# Designing a nanobody against a DUF59 domain-containing protein

The target is a DUF59 domain-containing protein from a Candidatus Woesearchaeota archaeon.

Target sequence: MISKKELIEIFEDVIDPEINIDIWTMGLIYDYKIEKDRVWIKMTFTTPTCPFGPELIEEIKSKVLNKGLEFCDIDITFEPPWKPSEDLKEMLGIVD

Starting nanobody, numbered sequentially along the chain: QVQLQESGGGLVQAGGSLRLSCAASGRTDDITMMAWFRQTPGKEREFVAAIMWSRGTTLYADSVKGRLTISRGNAKNTVSLQMNVLKPDDTAVYYCAAFGREVGDYNTYWGQGTQVTVSS

Predicted structure:
Amino acid sequence: MISKKELIEIFEDVIDPEINIDIWTMGLIYDYKIEKDRVWIKMTFTTPTCPFGPELIEEIKSKVLNKGLEFCDIDITFEPPWKPSEDLKEMLGIVD
Amino acid sequence: QVQLQESGGGLVQAGGSLRLSCAASGRTDDITMMAWFRQTPGKEREFVAAIMWSRGTTLYADSVKGRLTISRGNAKNTVSLQMNVLKPDDTAVYYCAAFGREVGDYNTYWGQGTQVTVSS
């Protein structure tokens, strides 16, 4: 069974290649559930057309399964769409 | 609840250097990033530099790139801003910020600021 801390550390190690910030700090993880032999993850990307989506999904799954779990389910959603905080937008240079 | 204490501000001649420090205390476990912002009177606060807590990745505003360096301090939960080749335009109140994140939650913590004054 993976701990909450271990799972968050995995998210912090997965970098969005367009922005060079980890997916946890960016707020791309919407929810997760940890069970004895599996993890379920609900997450998004900065846009629906993110070209790195499949690679990011595989990286997350690989890191979770390397902790000895049997199964890692990743649910991609854009509801709600990703909306960083105003402070984060300012740091990342994102202008709407 | 996170408390931030800045130090190291002061008066310096143009071309000089200062090192700012910020220490975070309290419940620091969920901090993912620490940053420096600055503000001159009558203007909006502007971003200066940030450091990601887990990997040490740094970000810089274009206006300070190459002159200011953010790094982790020697003490736990401390960041530093090394400020070199200072210009009068760098005169501002410098604020430390810490960013905490949980699933569905986001908290920003601010220090009280430290004054940096660069004379010509």

All structures and binding outcomes here are predictions from modeled complexes, not measurements.

1. Introducing T57N and G100S into the binder raises its predicted affinity. In CDR2, Thr57 only brushes the target's Asn20, whereas the longer Asn57 hydrogen-bonds to that residue's backbone. Position 100 makes no lasting contact either way. The new bond is a plausible source of the gain, though the mutations are not tested apart. Both enter the running best.

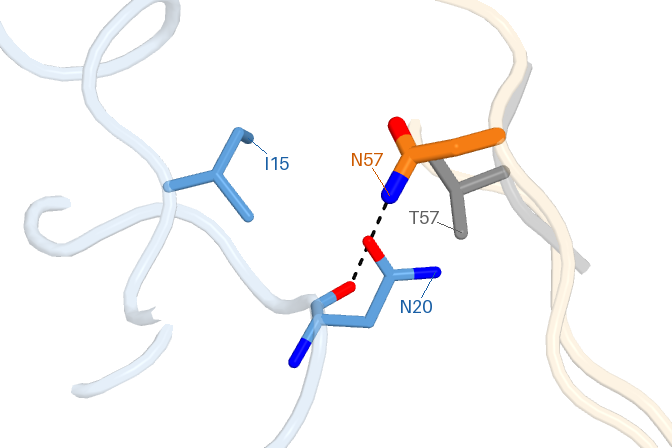
T57N beside the target's Ile15 and Asn20, with the old side chain gray, the new one orange and target residues blue. Here and below, any dashes link polar atoms that lie close in one sampled model; only those that persist from model to model count as bonds in the text.

2. With L59M and V103W, predicted binding is impaired. In the running best, Leu59 rests against the target's Ile21, and Val103 against its Trp24 and Tyr32. Tryptophan may be too large for valine's place, but the variant has no reliable modeled pose to check this against. Both mutations are dropped.

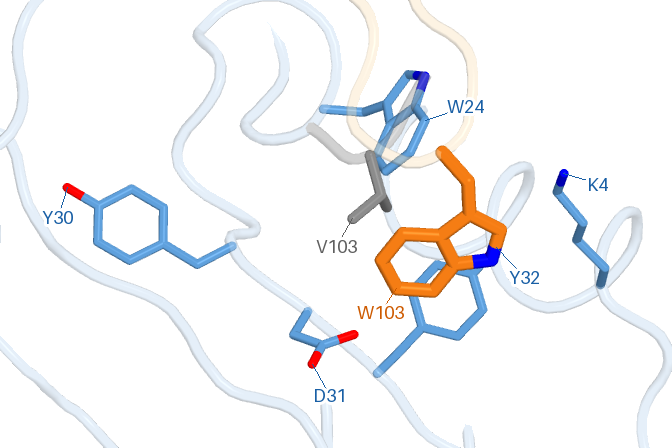
V103W laid onto the earlier pose, near the target's Trp24, Tyr30, Asp31 and Tyr32.

3. The variant carrying R55T, N57G and L59F is predicted to bind far more weakly and is set aside. Threonine cannot form Arg55's salt bridge with the target's Asp13, glycine lacks the side chain that reaches its Asn20, and phenylalanine adds bulk beside its Ile21. Any of these could matter, and no dependable pose emerges.

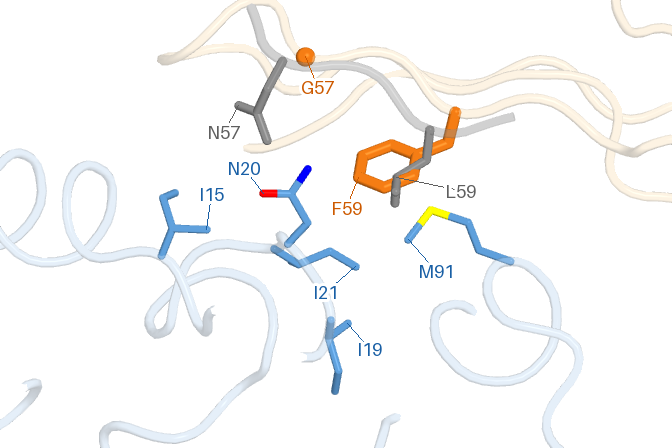
L59F and N57G with the target's Ile19, Asn20, Ile21 and Met91.

4. Together, E102T, D105N and Y106G in CDR3 favor binding in the model. Position 102 still grazes the target's Trp24, position 105 stays out of steady contact, and Gly106 gives up tyrosine's contact with the target's Ser85. The binder's Arg101 regains a contact with the target's Gly27. These shifts explain little, but removing two negative charges may suit this acidic target. All three mutations join the running best.

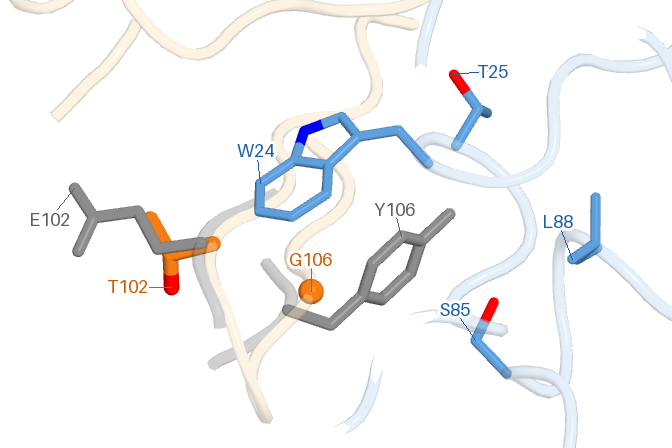
E102T and Y106G near the target's Trp24, Thr25, Ser85 and Leu88.

5. The next mutations are M33L and F99L, and predicted binding is about unchanged. Leu33 keeps methionine's contacts with the target's Thr25 and Met91. Leu99 loses phenylalanine's contact with the target's Asp87 and only skims Thr25 and Met91. Other hydrophobic side chains seem tolerable here in this background, but the running best stays as it is.

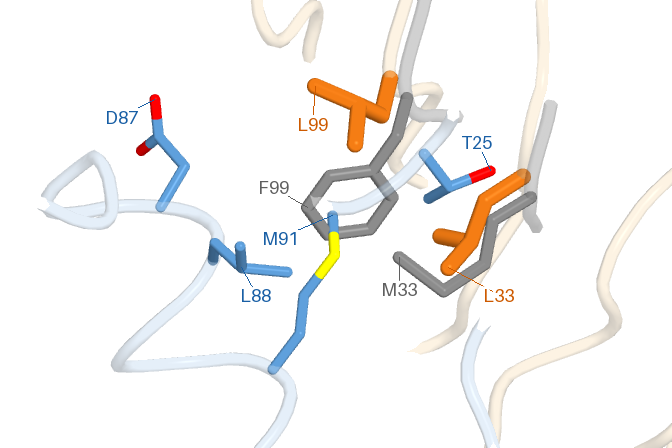
M33L and F99L among the target's Thr25, Asp87, Leu88 and Met91.

6. Introducing M33T and F99H greatly lowers predicted affinity, and neither is kept. No trustworthy pose is found. Compared with the leucines just tried, these replacements are more polar, which suggests that the surface around the target's Thr25 and Met91 needs hydrophobic cover from at least one of these positions.

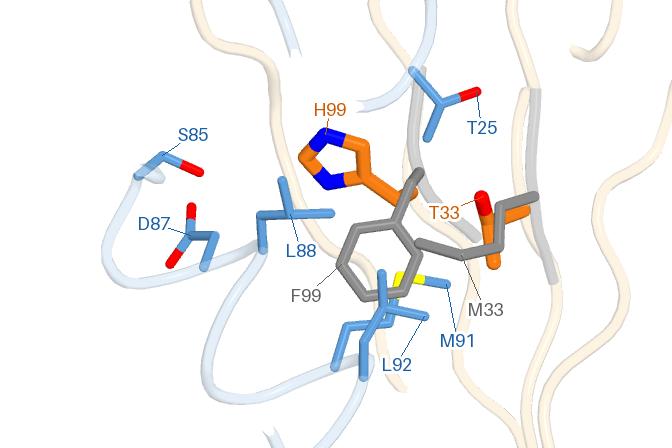
F99H and M33T with the target's Thr25, Asp87, Leu88, Met91 and Leu92.

7. With T102R and V103Y, the model expects weaker binding, so both are discarded. Arg102, like threonine, hardly meets the target's Trp24. Tyr103 hydrogen-bonds to the target's Lys4 but abandons valine's contacts with Trp24 and Tyr32. Both large aromatics tried at 103 appear in weaker variants, hinting that a compact side chain fits better.

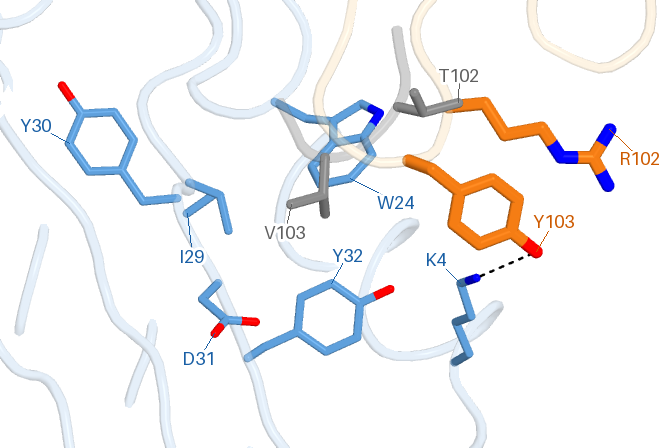
V103Y and T102R near the target's Lys4, Trp24, Tyr30 and Tyr32.

8. The variant with T32I and R101N shows a large drop in predicted affinity and is not retained. The binder's Thr32 hydrogen-bonds to the target's Thr25, which isoleucine's side chain cannot do. Arg101 lies along the target's Trp24 and Gly27 and bonds to the Thr25 backbone, a span probably beyond asparagine. The new pose is too uncertain to apportion the loss.

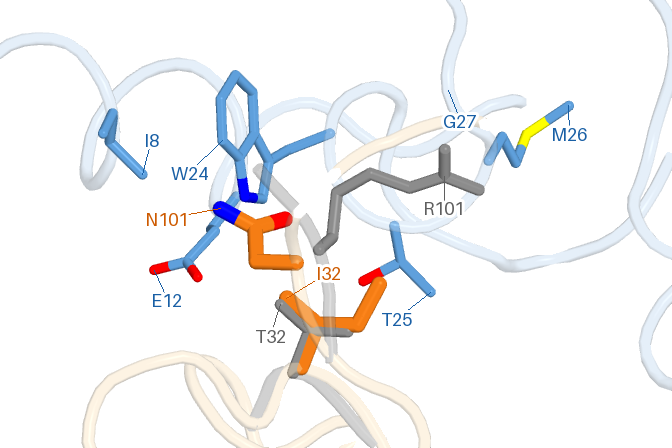
R101N and T32I laid onto the earlier pose, beside the target's Trp24, Thr25, Met26 and Gly27.

9. The pair M52A and N107T strongly favors predicted binding. Met52 presses against the target's Ile21, while Ala52 only grazes Ile21 and Asp22. Thr107 makes light contact with the target's Asp87. Elsewhere, the binder's Met33 now reaches Ile21, Leu59 reaches Leu92, and the backbone of Thr108 bonds to Asp87. A smaller residue at 52 may let its neighbors settle closer, although N107T could share the credit. This variant becomes the running best.

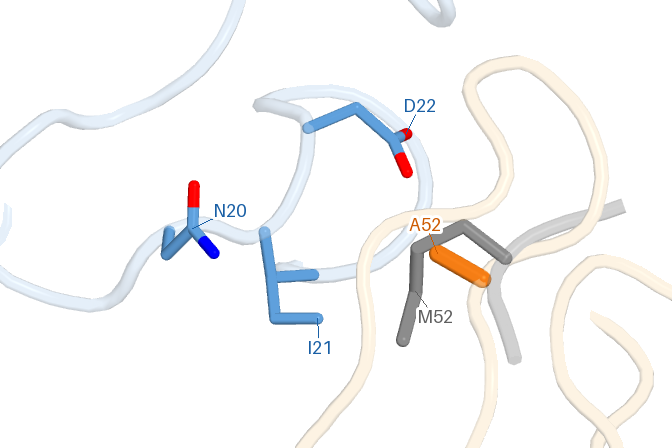
M52A beside the target's Asn20, Ile21 and Asp22.

10. The mutations R101N and G106E bring a steep decline in predicted binding and are dropped. Asn101 bonds to the target's Trp24 backbone but loses arginine's contacts with the Trp24 to Gly27 stretch otherwise. Glu106 adds hydrogen bonds to the target's Ser85, while the binder's Thr32 loses its bond to Thr25. New hydrogen bonds apparently need not repay the contacts they displace.

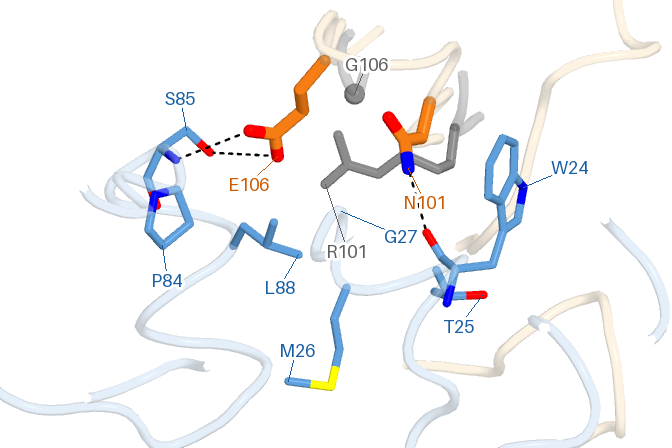
R101N and G106E with the target's Trp24, Thr25, Gly27 and Ser85.

11. Introducing S54T and R101Y sharply lowers predicted affinity, leaving the running best in place. Ser54 sits against the target's Glu12, where a branched side chain may crowd. Tyrosine at 101 offers bulk without arginine's flexibility or positive charge. With no credible pose, both explanations remain tentative.

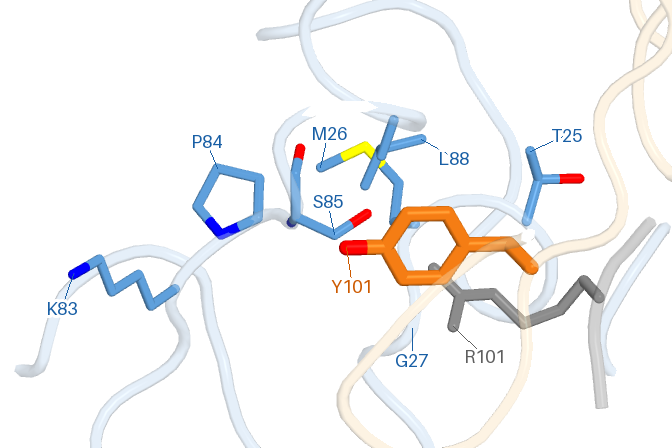
R101Y laid onto the earlier pose, near the target's Thr25, Gly27, Pro84 and Ser85.

12. With M33L, F99L and R101Q, predicted binding is badly impaired, and none is kept. Gln101 preserves the bond to the target's Thr25 backbone but not the contacts with Trp24 and Gly27. The leucine pair was neutral earlier, which casts suspicion on R101Q, but there is now more to lose. Met33 reaches the target's Ile21 and Leu92, which Leu33 misses, and Phe99 spans Thr25, Asp87, Leu88 and Met91, where Leu99 makes only glancing contact.

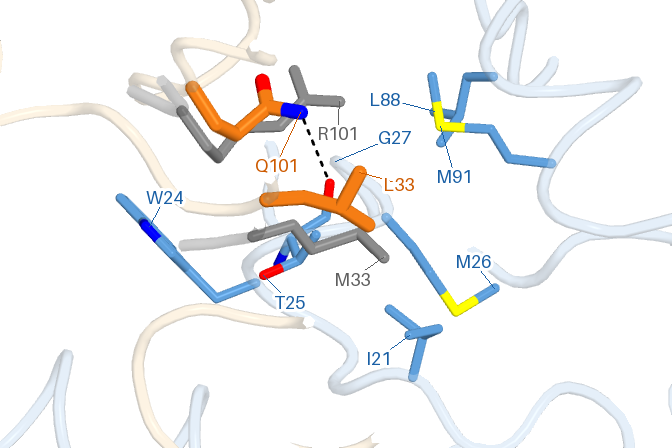
R101Q and M33L among the target's Ile21, Trp24, Thr25, Gly27 and Met91.

13. The variant carrying F99L and G106S is predicted to bind more weakly and is set aside. Leu99 retains only the target's Met91 from phenylalanine's broad footprint, and the binder's Thr108 loses contact with that methionine. Ser106, much like glycine, just brushes the target's Ser85. The ring's lost coverage seems the likelier cause.

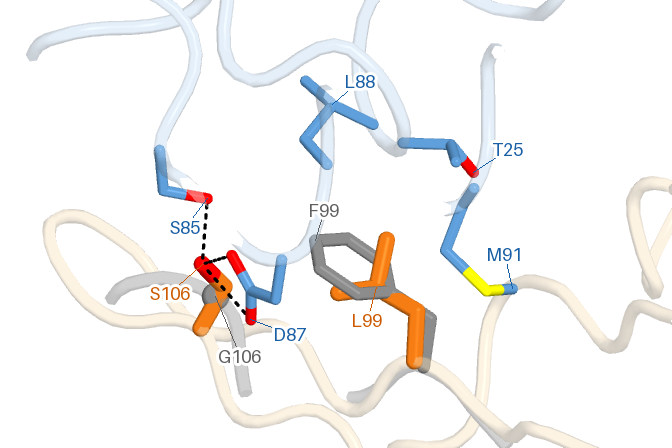
F99L and G106S with the target's Thr25, Ser85, Asp87, Leu88 and Met91.

14. Together, N57R, L59A and T107D strongly disfavor binding in the model and are discarded. The binder shifts its pose. Arg57 trades the bond to the target's Asn20 for contact with Ile21 and a bond to the Leu92 backbone. Ala59 loses leucine's contacts with Ile21 and Leu92, and Asp107 no longer touches the target's Asp87, perhaps through charge repulsion. The shift makes individual effects hard to separate.

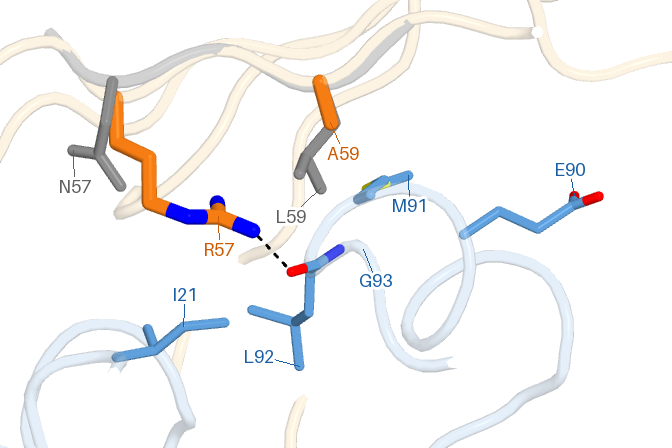
N57R and L59A, with the old binder laid onto the new pose, near the target's Ile21, Glu90, Met91 and Leu92.

15. Next come S54L and F99Q, which bring a large decline in predicted binding and are not carried forward. Leucine puts a bulky hydrophobic group beside the target's Glu12, and glutamine puts a polar one against its Leu88 and Met91. The model finds no convincing pose, but the result echoes the earlier variant with polar histidine at 99.

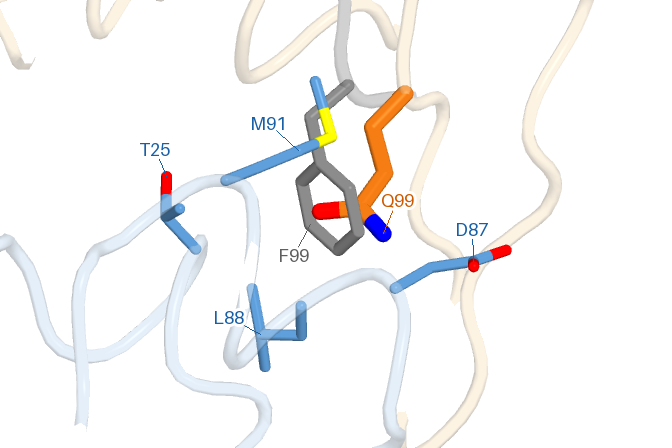
F99Q with the target's Thr25, Asp87, Leu88 and Met91.

16. Introducing T32V and A52L greatly lowers predicted affinity, so both are dropped. Val32 still touches the target's Thr25 but has no hydroxyl to bond with it. Leu52 leans on the target's Ile21, while the binder's Met33 loses Ile21 and Asn57 loses its bond to Asn20. Restoring bulk at 52 may undo the closer fit seen with alanine.

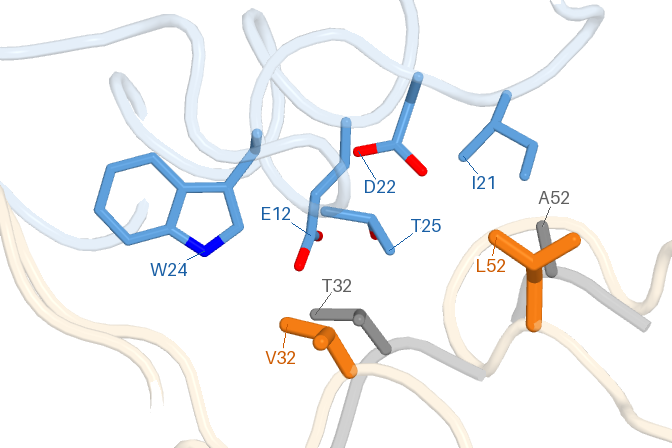
T32V and A52L near the target's Ile21, Asp22, Trp24 and Thr25.

17. With M34V, A52L and T108L, predicted binding is much weaker, and the running best stands. Val34 loses a faint contact with the target's Met91. Leu108 keeps the backbone bond to the target's Asp87 and adds contact with Glu90. Leu52 again meets Ile21 as the binder's Met33 loses it, this time along with Leu92. The repetition points toward crowding at 52, though A52L is never tested alone.

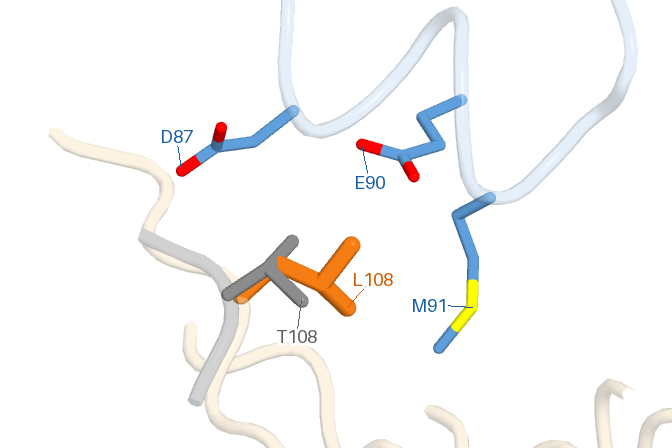
T108L beside the target's Asp87, Glu90 and Met91.

The best design overall is variant 9, which carries M52A, T57N, G100S, E102T, D105N, Y106G and N107T. It has a confidently modeled interface and is predicted to bind far better than the starting nanobody.

Final sequence: QVQLQESGGGLVQAGGSLRLSCAASGRTDDITMMAWFRQTPGKEREFVAAIAWSRGNTLYADSVKGRLTISRGNAKNTVSLQMNVLKPDDTAVYYCAAFSRTVGNGTTYWGQGTQVTVSS

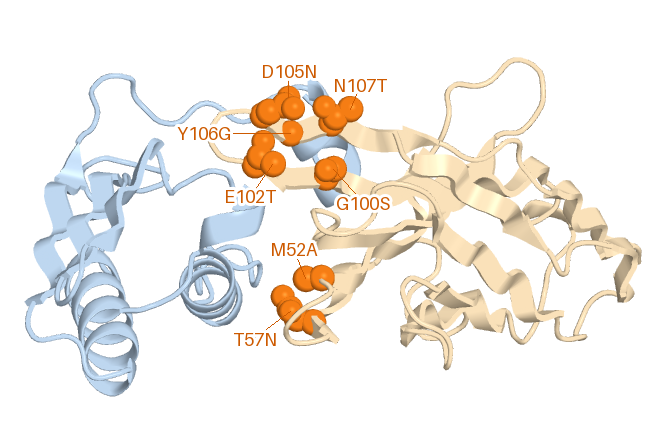
The final complex, with the target pale blue, the binder pale orange and side chains that differ from the start as orange spheres.

The predictions favor a binder that covers the target's Ile21, Thr25, Leu88, Met91 and Leu92 with hydrophobic side chains. Met33, Leu59 and Phe99 do much of this, while framework residues Phe37, Phe47 and Trp110 lie along the target's Glu90 to Gly93. A small alanine at 52 appears to leave room for that fit.

Around this core, the predictions favor well-placed polar groups: Thr32 bonding to the target's Thr25, Asn57 to the Asn20 backbone, and the Thr108 backbone to Asp87. Arg55 and Arg45 pair with the target's acidic Asp13 and Glu90. Arg101 bonds to the Thr25 backbone while lying along Trp24 and Gly27, and every variant that replaces it is predicted to be far weaker. Small Ser54 suits the spot beside Glu12, and compact Val103 suits Trp24 and Tyr32.

Since mutations always come in groups, the cautions are inferences. The predictions argue against bulk at 52, 54 and 103, polar residues at 33 and 99, losing the hydroxyl at 32, and added negative charge in CDR3.